# Reshaping a minibinder against a DUF2911 protein

The target is a DUF2911 domain-containing protein from Bacteroidota. Its binding site is built from loops that mix aromatic, polar and charged side chains.

Target sequence: MKTLQLLRHVAFGLATTFVASAAFAQATPATPATPAAPAQATKPSPAATATGKIGTTDVTVNYSSPGVKGRKIFGGLEPYGKVWRAGANEATTVEFSKAVTVEGKPLAAGKYGFFLIPTEKQWTVIFNKVSNQWGAFKYDEKQDALRVLVTPRKTATPTERLVYEVTPKGLVMRWENIELPVAIK

Starting minibinder, 89 residues: SQEEVNNIFFNLGKALITGDKKIIKKAAKEIASKIKDKKIAKEVLKSLKEPAKSIELKEKGYYYDEFDDFPKEELKEIVKFFEKHVKEL

Computed backbone of the complex, before any changes:
């Protein structure tokens, strides 16, 4: 009779080891889309938000997420050397709750229009004082608060939908075969 | 002022992105009624024509800015509405 209780305690110990395996399964599920209005889920370039902390600074990225849809994006739809709103529809915005350092250069707290100039090598990353724009045809470089150069990484697996991620080390954009890591402290 | 034109156009774009015909029409009427300066009205009209041109270029297979969520027919109607408003100022 005491041997049966001992087997239950051993099985409980094995269940504890089993919990470590469950943590591995959590790494693979696709992040469920926040249930927004159903109309946004069916749009060609749905609105999206990425949030995170860099140190004590809250960072918020608001953008519209276009798809590749079998097109050539960089050097095609988005020509090299031409300013791009880094998204679709409205210009992408990046908001910092506190002053930051971007690629070693200071940037005050605030909300910025986020623009990129793609090239075959280093991309220009732009934080513009005018955060409320549609497209890039009203972009005015005189309103730039900061410009930095960033070397993108090429990815073997394409990213179909443009996505931003806020990490402890900065901001990452992924689209097509490009990953653009912007260092922010 | 260019800032005023930018804010007006941004608000029209927010209505357009809804895709709702009634919301778009109401917003266009309310916004136009507040524009008394013919020069500002002309600049707002010029701004509305850019996404309309992008949609036309896309249909022809040329380079275009991505305005895929702007409803084509409602945008054309707003362009015509603002053309009339400019003439009446």
């Amino acid at each position: 009779m005491k041997t049966l209780q001992l087997l239950r305690h051993v099985a409980f110990g094995l269940a504890t080891t089993f919990v470590a395996s469950a943590a591995f399964a959590q790494a693979t599920p696709a992040t469920p889309a926040t249930p927004a209005a159903p109309a946004q889920a069916t749009k060609p370039s749905p609105a999206a938000t990425a949030t995170g902390k860099i140190g004590t600074t809250d960072v918020t990225v608001n953008y519209s997420s276009p798809g590749v849809k079998g097109r050539k994006i960089f050097g095609g739809l988005e020509p090299y050397g031409k300013v791009w709103r880094a998204g679709a529809n409205e210009a992408t915005t990046v908001e910092f709750s506190k002053a930051v350092t971007v690629e070693g250069k200071p940037l005050a707290a605030g909300k910025y229009g986020f623009f990129l100039i793609p090239t075959e090598k280093q991309w220009t990353v732009i934080f513009n004082k005018v955060s409320n724009q549609w497209g890039a045809f009203k972009y005015d470089e005189k309103q730039d608060a900061l410009r930095v150069l960033v070397t993108p990484r090429k990815t073997a697996t394409p990213t179909e939908r443009l996505v931003y991620e806020v990490t402890p080390k900065g901001l990452v954009m992924r689209w097509e075969n490009i990953e653009l890591p912007v260092a922010i402290k | 002022s260019q800032e005023e034109v930018n804010n007006i156009f941004f608000n029209l774009g927010k209505a357009l992105i809804t895709g709702d015909k009634k919301i778009i029409k109401k917003a266009a009427k309310e916004i136009a009624s507040k524009i008394k300066d013919k020069k500002i009205a002309k600049e707002v009209l010029k701004s509305l024509k850019e996404p309309a041109k992008s949609i036309e270029l896309k249909e022809k297979g040329y380079y275009y800015d991505e305005f895929d969520d702007f409803p084509k027919e409602e945008l054309k109607e707003i362009v015509k509405f603002f053309e009339k408003h400019v003439k009446e100022l």

At the outset, binder helices 1 and 3 lie against target W134 and F137, while a binder loop, residues 63 to 70, runs past target R71, R85 and N89. Every structure and every change in binding described here comes from computation, with nothing measured. Each round alters the working design, the best-ranked sequence so far.

## Helix 1 and the binder loop

Round 1 is K14R+F67Y. Binder K14 rests on target W134, and F67 lies against target N89, W134, G135 and F137. The ranking is essentially unchanged, so the working design stays. In a shifted pose, R14 forms a salt bridge with target E90 and Y67 makes backbone hydrogen bonds to target R85 and N89. Losses elsewhere, including binder Y64's hydrogen bond to target R71, may cancel these gains.

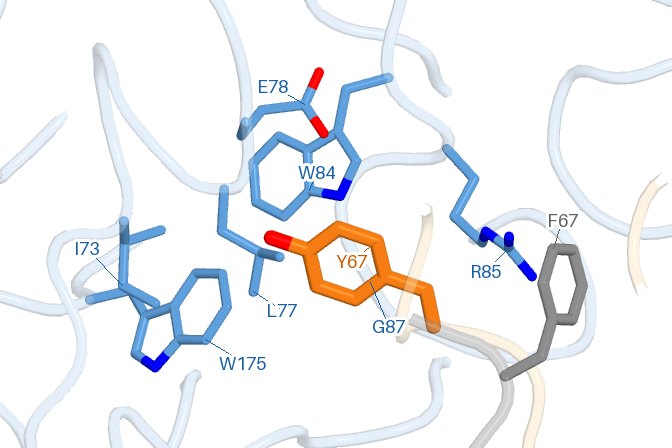
F67Y near target L77, W84, R85 and W175, with the old side chain in gray (overlaid on the new pose), the new one in orange and target residues in blue. Throughout, dashed lines are the polar contacts of just the one model drawn; the text counts only contacts that most of the models share.

Round 2, Q2I+Y63F, replaces a glutamine that grazes target K138 and a tyrosine resting on target G76 and L77. It is predicted to weaken binding greatly. The binder can no longer be placed reliably, so contacts cannot explain why such modest swaps cost so much.

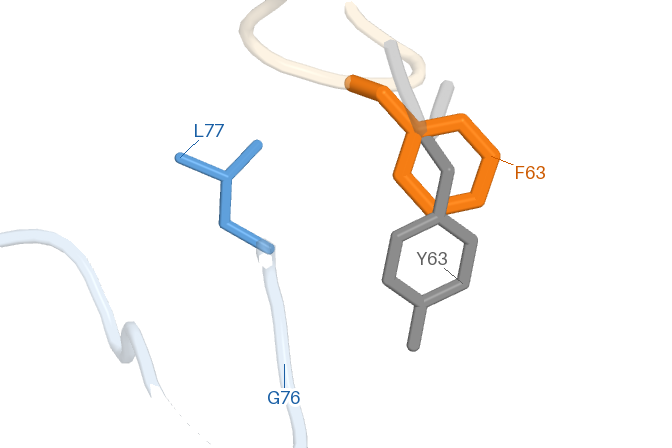
Y63F, overlaid on the earlier pose, beside target G76 and L77.

Round 3 brings T18S+E66H. Binder T18 only brushes target K43, whereas E66 forms a salt bridge with target R71 and backbone hydrogen bonds with target R85 and N89. The variant ranks far worse, and its pose is uncertain. Histidine cannot offer the arginine a negative charge, which is one plausible cause.

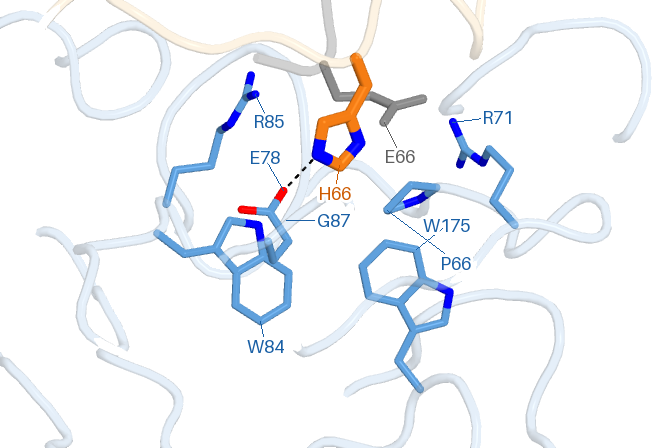
E66H with target R71, E78, W84 and R85.

In round 4, G13M+D69T changes a glycine just within reach of target W134 and an aspartate hydrogen-bonded to target S45 and N89. The pair ranks worse. M13 does settle against W134, but the pose moves and T69 touches only target P44. The added hydrophobic contact probably fails to repay the lost hydrogen bonds.

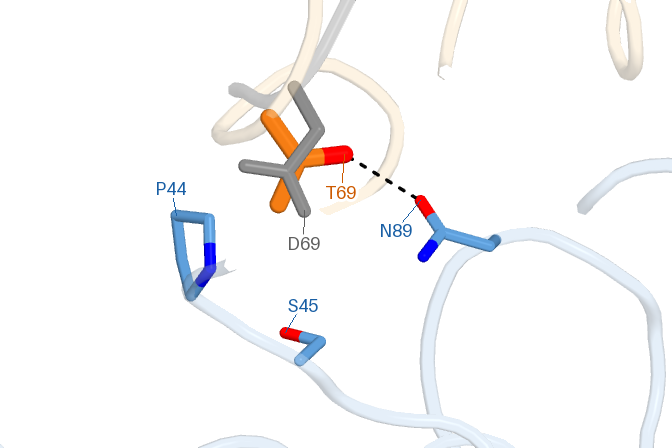
D69T beside target P44, S45 and N89, with the old binder overlaid on the new pose.

Round 5, Y63V+E66V, swaps the ring on target G76 and L77 and the acid paired with target R71. Predicted binding is much weaker, and no dependable pose emerges. Short, branched valines would lose both reach and charge, and might also alter the loop's shape.

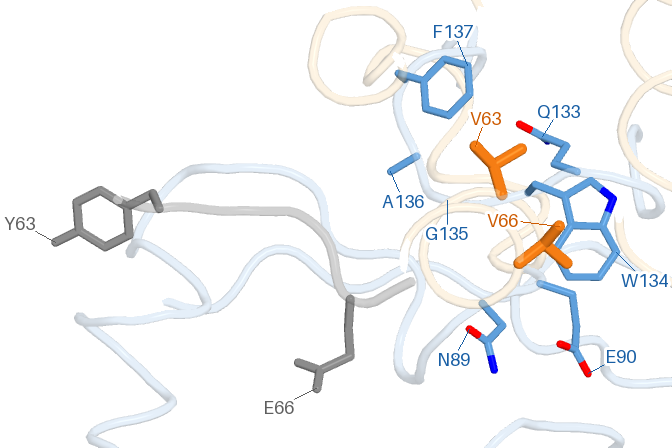
Y63V+E66V, overlaid on the earlier pose, with target N89, E90, W134 and F137.

Round 6 is I17S+E66W. Binder I17 nestles against target N89 and W134, its backbone bonded to target K43, while E66 pairs with target R71. This ranks far worse, with no trustworthy placement. Removing hydrophobic cover from the helix, trading the loop's acid for a bulky ring, or both could be responsible.

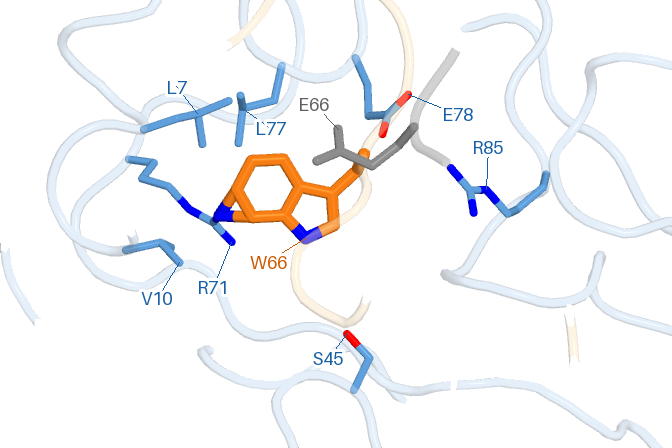
E66W with target R71, L77, E78 and R85.

Round 7, Q2E+I17F, alters the light contact with target K138 and the same isoleucine beside target W134. The swaps are predicted to weaken binding. The pose is too uncertain to tell whether the new ring or the new charge is at fault.

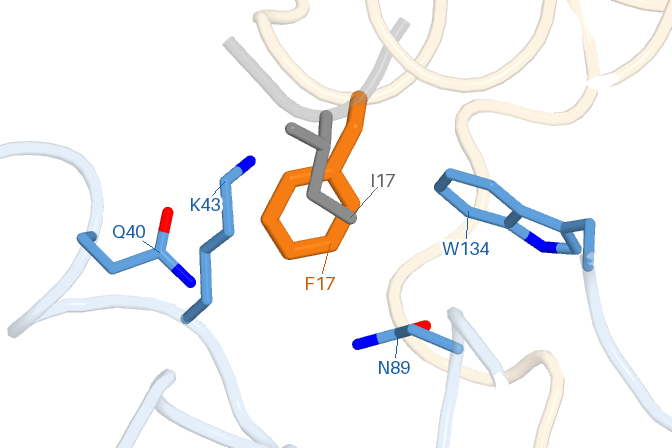
I17F with target Q40, K43, N89 and W134.

Round 8 tries F9A+K14G. Binder F9 lies across target W134 and F137, and K14 also leans on W134. The result ranks far worse and has no well-defined pose. Both swaps likely uncover the aromatic patch, and glycine may loosen the helix as well. The starting sequence remains the working design.

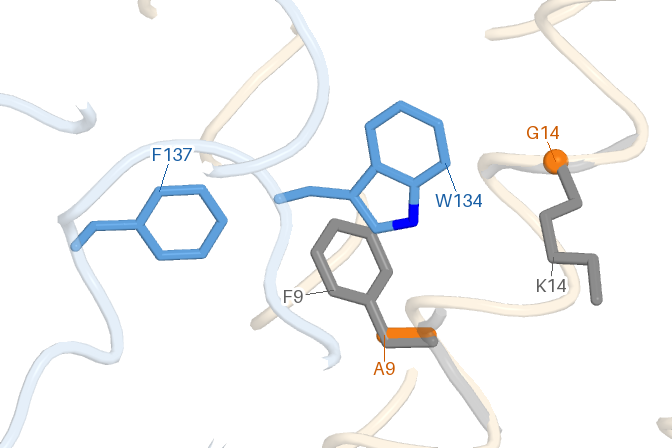
F9A+K14G, overlaid on the earlier pose, beside target W134 and F137.

## The rim and the loop's acids

Round 9, Q2N+Y63Q, returns to the glutamine near target K138 and the tyrosine on target G76 and L77. It ranks better and becomes the working design. N2 has no persistent contact and Q63 keeps only L77, but binder F10 and K14 now reach target E90, and binder D68 pairs with target R85. The benefit may come from this wider resettling, since the swapped residues' own contacts explain little.

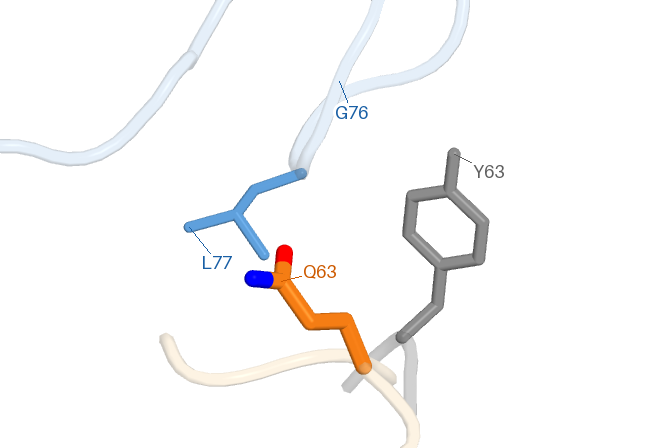
Y63Q beside target G76 and L77.

Round 10 applies E66Y+D69N. Binder E66 still pairs with target R71, and D69 hydrogen-bonds to target N89 and the backbone of target S45. Binding is predicted to weaken sharply, and the placement becomes unreliable. Each swap removes a negative charge from a loop facing target arginines, which probably matters.

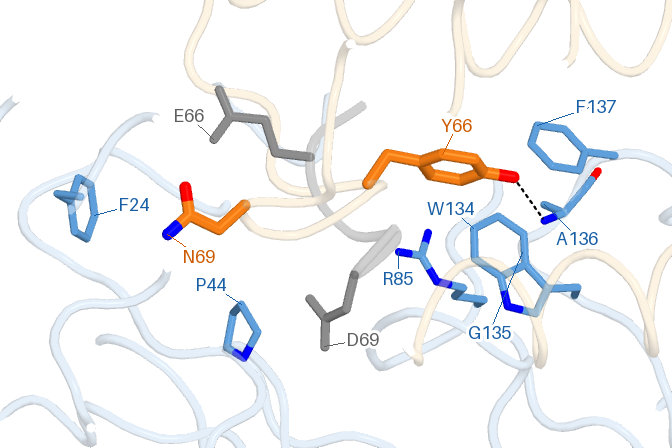
E66Y+D69N with target P44, R85, W134 and F137.

Round 11 is F10A+D68R. Binder F10 covers target E90, N132 and Q133. D68, besides its salt bridge to target R85, hydrogen-bonds to target W134 and touches target F137. The variant ranks far worse, without a credible pose. Alanine would leave a gap and arginine would face a like charge, though their effects cannot be separated.

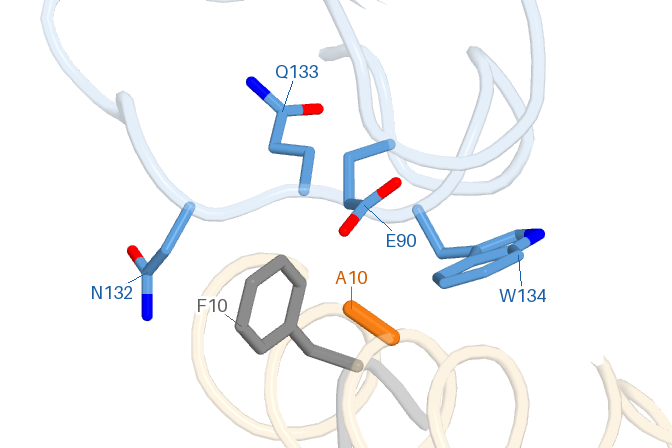
F10A, overlaid on the earlier pose, with target E90, N132, Q133 and W134.

## Helix 3

Round 12, S47T+S54D, changes one serine that skims target K138 and another with no lasting target contact. It is predicted to strengthen binding, and both swaps are carried forward. T47 sits against target F137 and K138, D54 still has no steady partner, and binder D65 gains contacts with target R71 and L77. Threonine's extra methyl group plausibly improves the fit, but an indirect contribution from D54 remains possible.

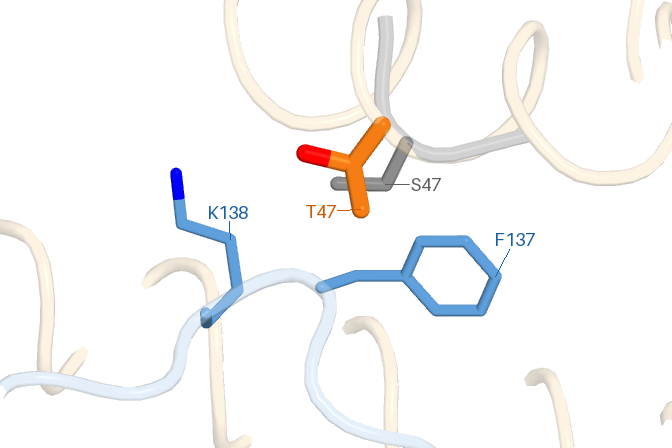
S47T beside target F137 and K138.

## The loop and helix 1 around the aromatic patch

Round 13 is I17V+F67V. Binder I17 touches target K43, N89 and W134. F67 by now lies among target P66, E78, A88 and W175, its backbone bonded to target R85 and N89. The pair ranks worse. V17 loses N89, while V67 keeps the backbone bonds but exchanges the ring's contacts for target L77 and R85. Thinner packing is a possible explanation.

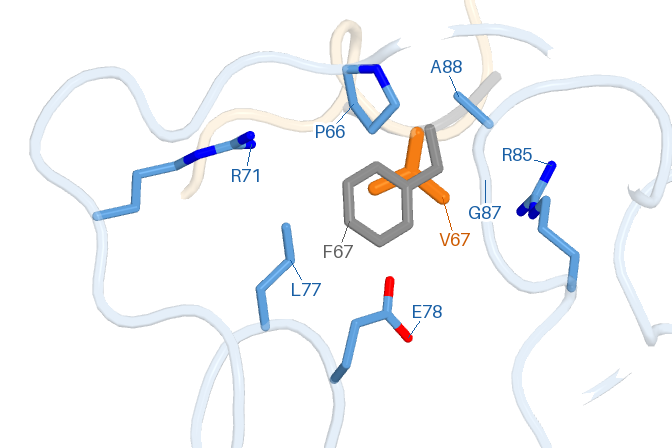
F67V among target P66, L77, E78, R85 and A88.

Round 14, N6G+D68H, replaces an asparagine bonded to the backbone of target N132 and the aspartate bridging target R85 and W134. A large loss of binding is predicted. G6 retains only a glancing contact with target K138, and H68 hydrogen-bonds to R85 and W134 without forming a salt bridge. Charge may therefore matter beyond hydrogen bonding, although glycine in the helix could also be costly.

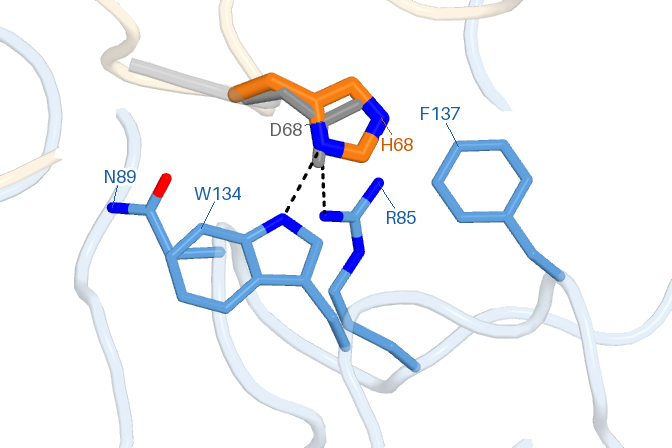
D68H with target R85, N89, W134 and F137.

In round 15, I17G+D69N changes the side chain against target K43, N89 and W134, together with the acid bonded to target S45 and N89. It ranks far worse and leaves the pose unresolved. Glycine offers no side chain for packing, and asparagine replaces an accepting oxygen with a donor group that may not suit these partners.

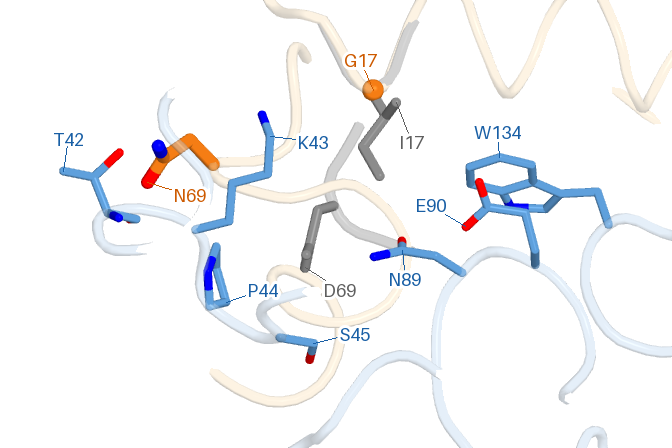
I17G+D69N, overlaid on the earlier pose, with target K43, S45, N89 and W134.

Round 16, N2Q+Q63Y, restores two starting residues. In the working design, binder N2 now hydrogen-bonds to the backbone and side chain of target K138, while Q63 lightly touches target R71 and L77. The reversal ranks worse. Q2 loses those bonds, Y63 merely grazes L77, and binder D65 gives up contacts with R71 and L77. This agrees with round 9, again without showing which swap matters more.

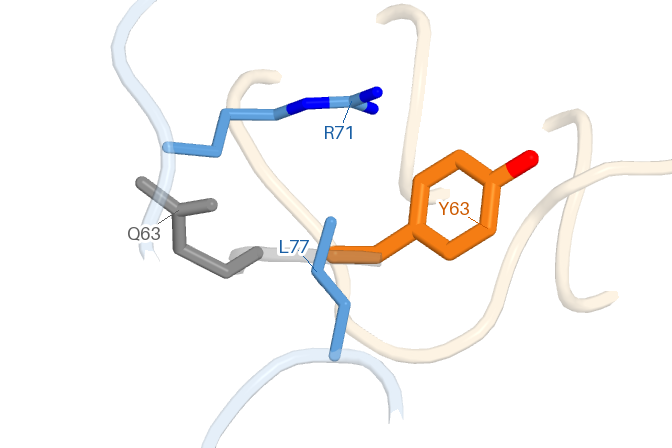
Q63Y beside target R71 and L77.

Round 17 tries D68L+F70M. Binder D68 engages target R85, W134 and F137, and F70 rests on W134. Predicted binding falls steeply. Both new side chains still touch the tryptophan, but position 68 loses its salt bridge and hydrogen bond, and binder K14 parts from target E90. Hydrophobic contact seems a poor substitute for the carboxylate.

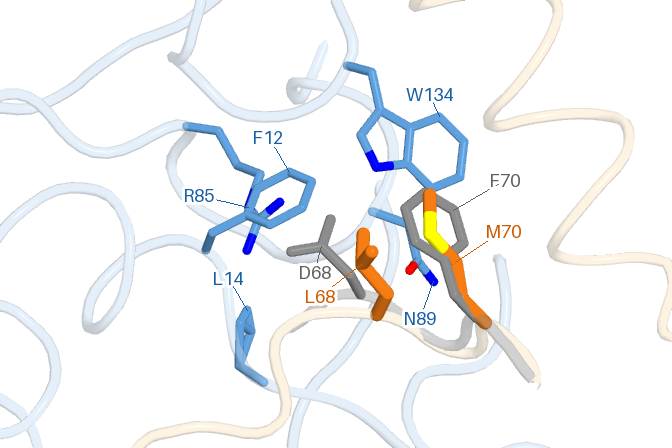
D68L+F70M with target R85, N89 and W134, the old binder overlaid on the new pose.

Round 18 is I17Y+F67P, changing the isoleucine on target K43, N89 and W134 and the ring among target P66, E78, A88 and W175. It ranks better and becomes the working design. Y17 keeps the isoleucine's partners and adds target Q40. P67 sheds the ring's contacts but rests on target R85 and preserves the backbone bonds to target R85 and N89. Proline may hold that backbone in a suitable shape, as valine would not. Tyrosine's hydroxyl may suit this polar edge better than the phenylalanine of round 7. Neither swap is tested alone.

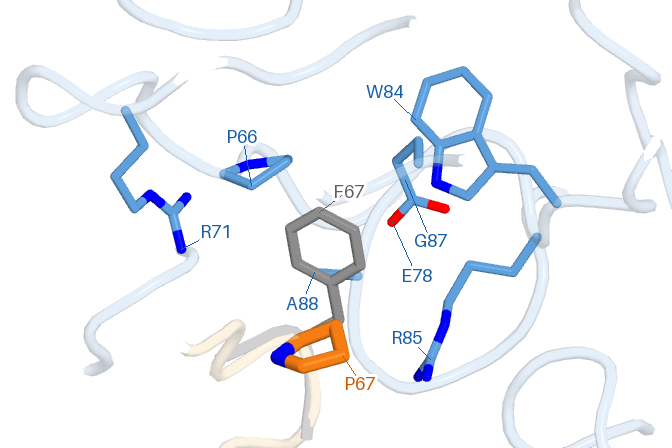
F67P among target P66, E78, W84, R85 and A88.

## The interface as a whole

The round 18 design is the best overall and ranks far better than the start, with a confidently predicted interface. It carries Q2N+I17Y+S47T+S54D+Y63Q+F67P.

Final sequence: SNEEVNNIFFNLGKALYTGDKKIIKKAAKEIASKIKDKKIAKEVLKTLKEPAKDIELKEKGYQYDEPDDFPKEELKEIVKFFEKHVKEL

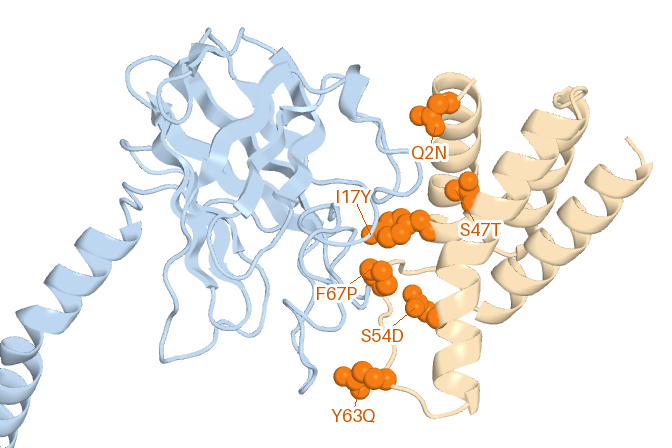
The final complex, with the target pale blue, the binder pale orange and side chains that differ from the start as orange spheres.

The predictions favor a binder that surrounds target W134 and F137, using aromatic F9, F10 and F70 with support from K14, T47, E50 and P51. Tyrosine at binder position 17 extends that cover toward target Q40. At the rim, polar side chains are favored: binder N2 and N6 by target K138 and N132, and binder Q63 by target R71 and L77.

In the binder loop, they favor acids and a well-placed backbone. That means D68 for target R85 and W134, D69 for target S45 and N89, and a residue such as proline at 67 that keeps the backbone bonds. Target R71 pairs with binder D65 in the final model rather than E66, yet every variant replacing E66 ranks far worse, so both are worth keeping.

Because the swaps all come in pairs, these preferences are inferences. The predictions argue most consistently against removing the loop's negative charges, and against cutting helix 1's contact residues down to glycine, alanine or serine.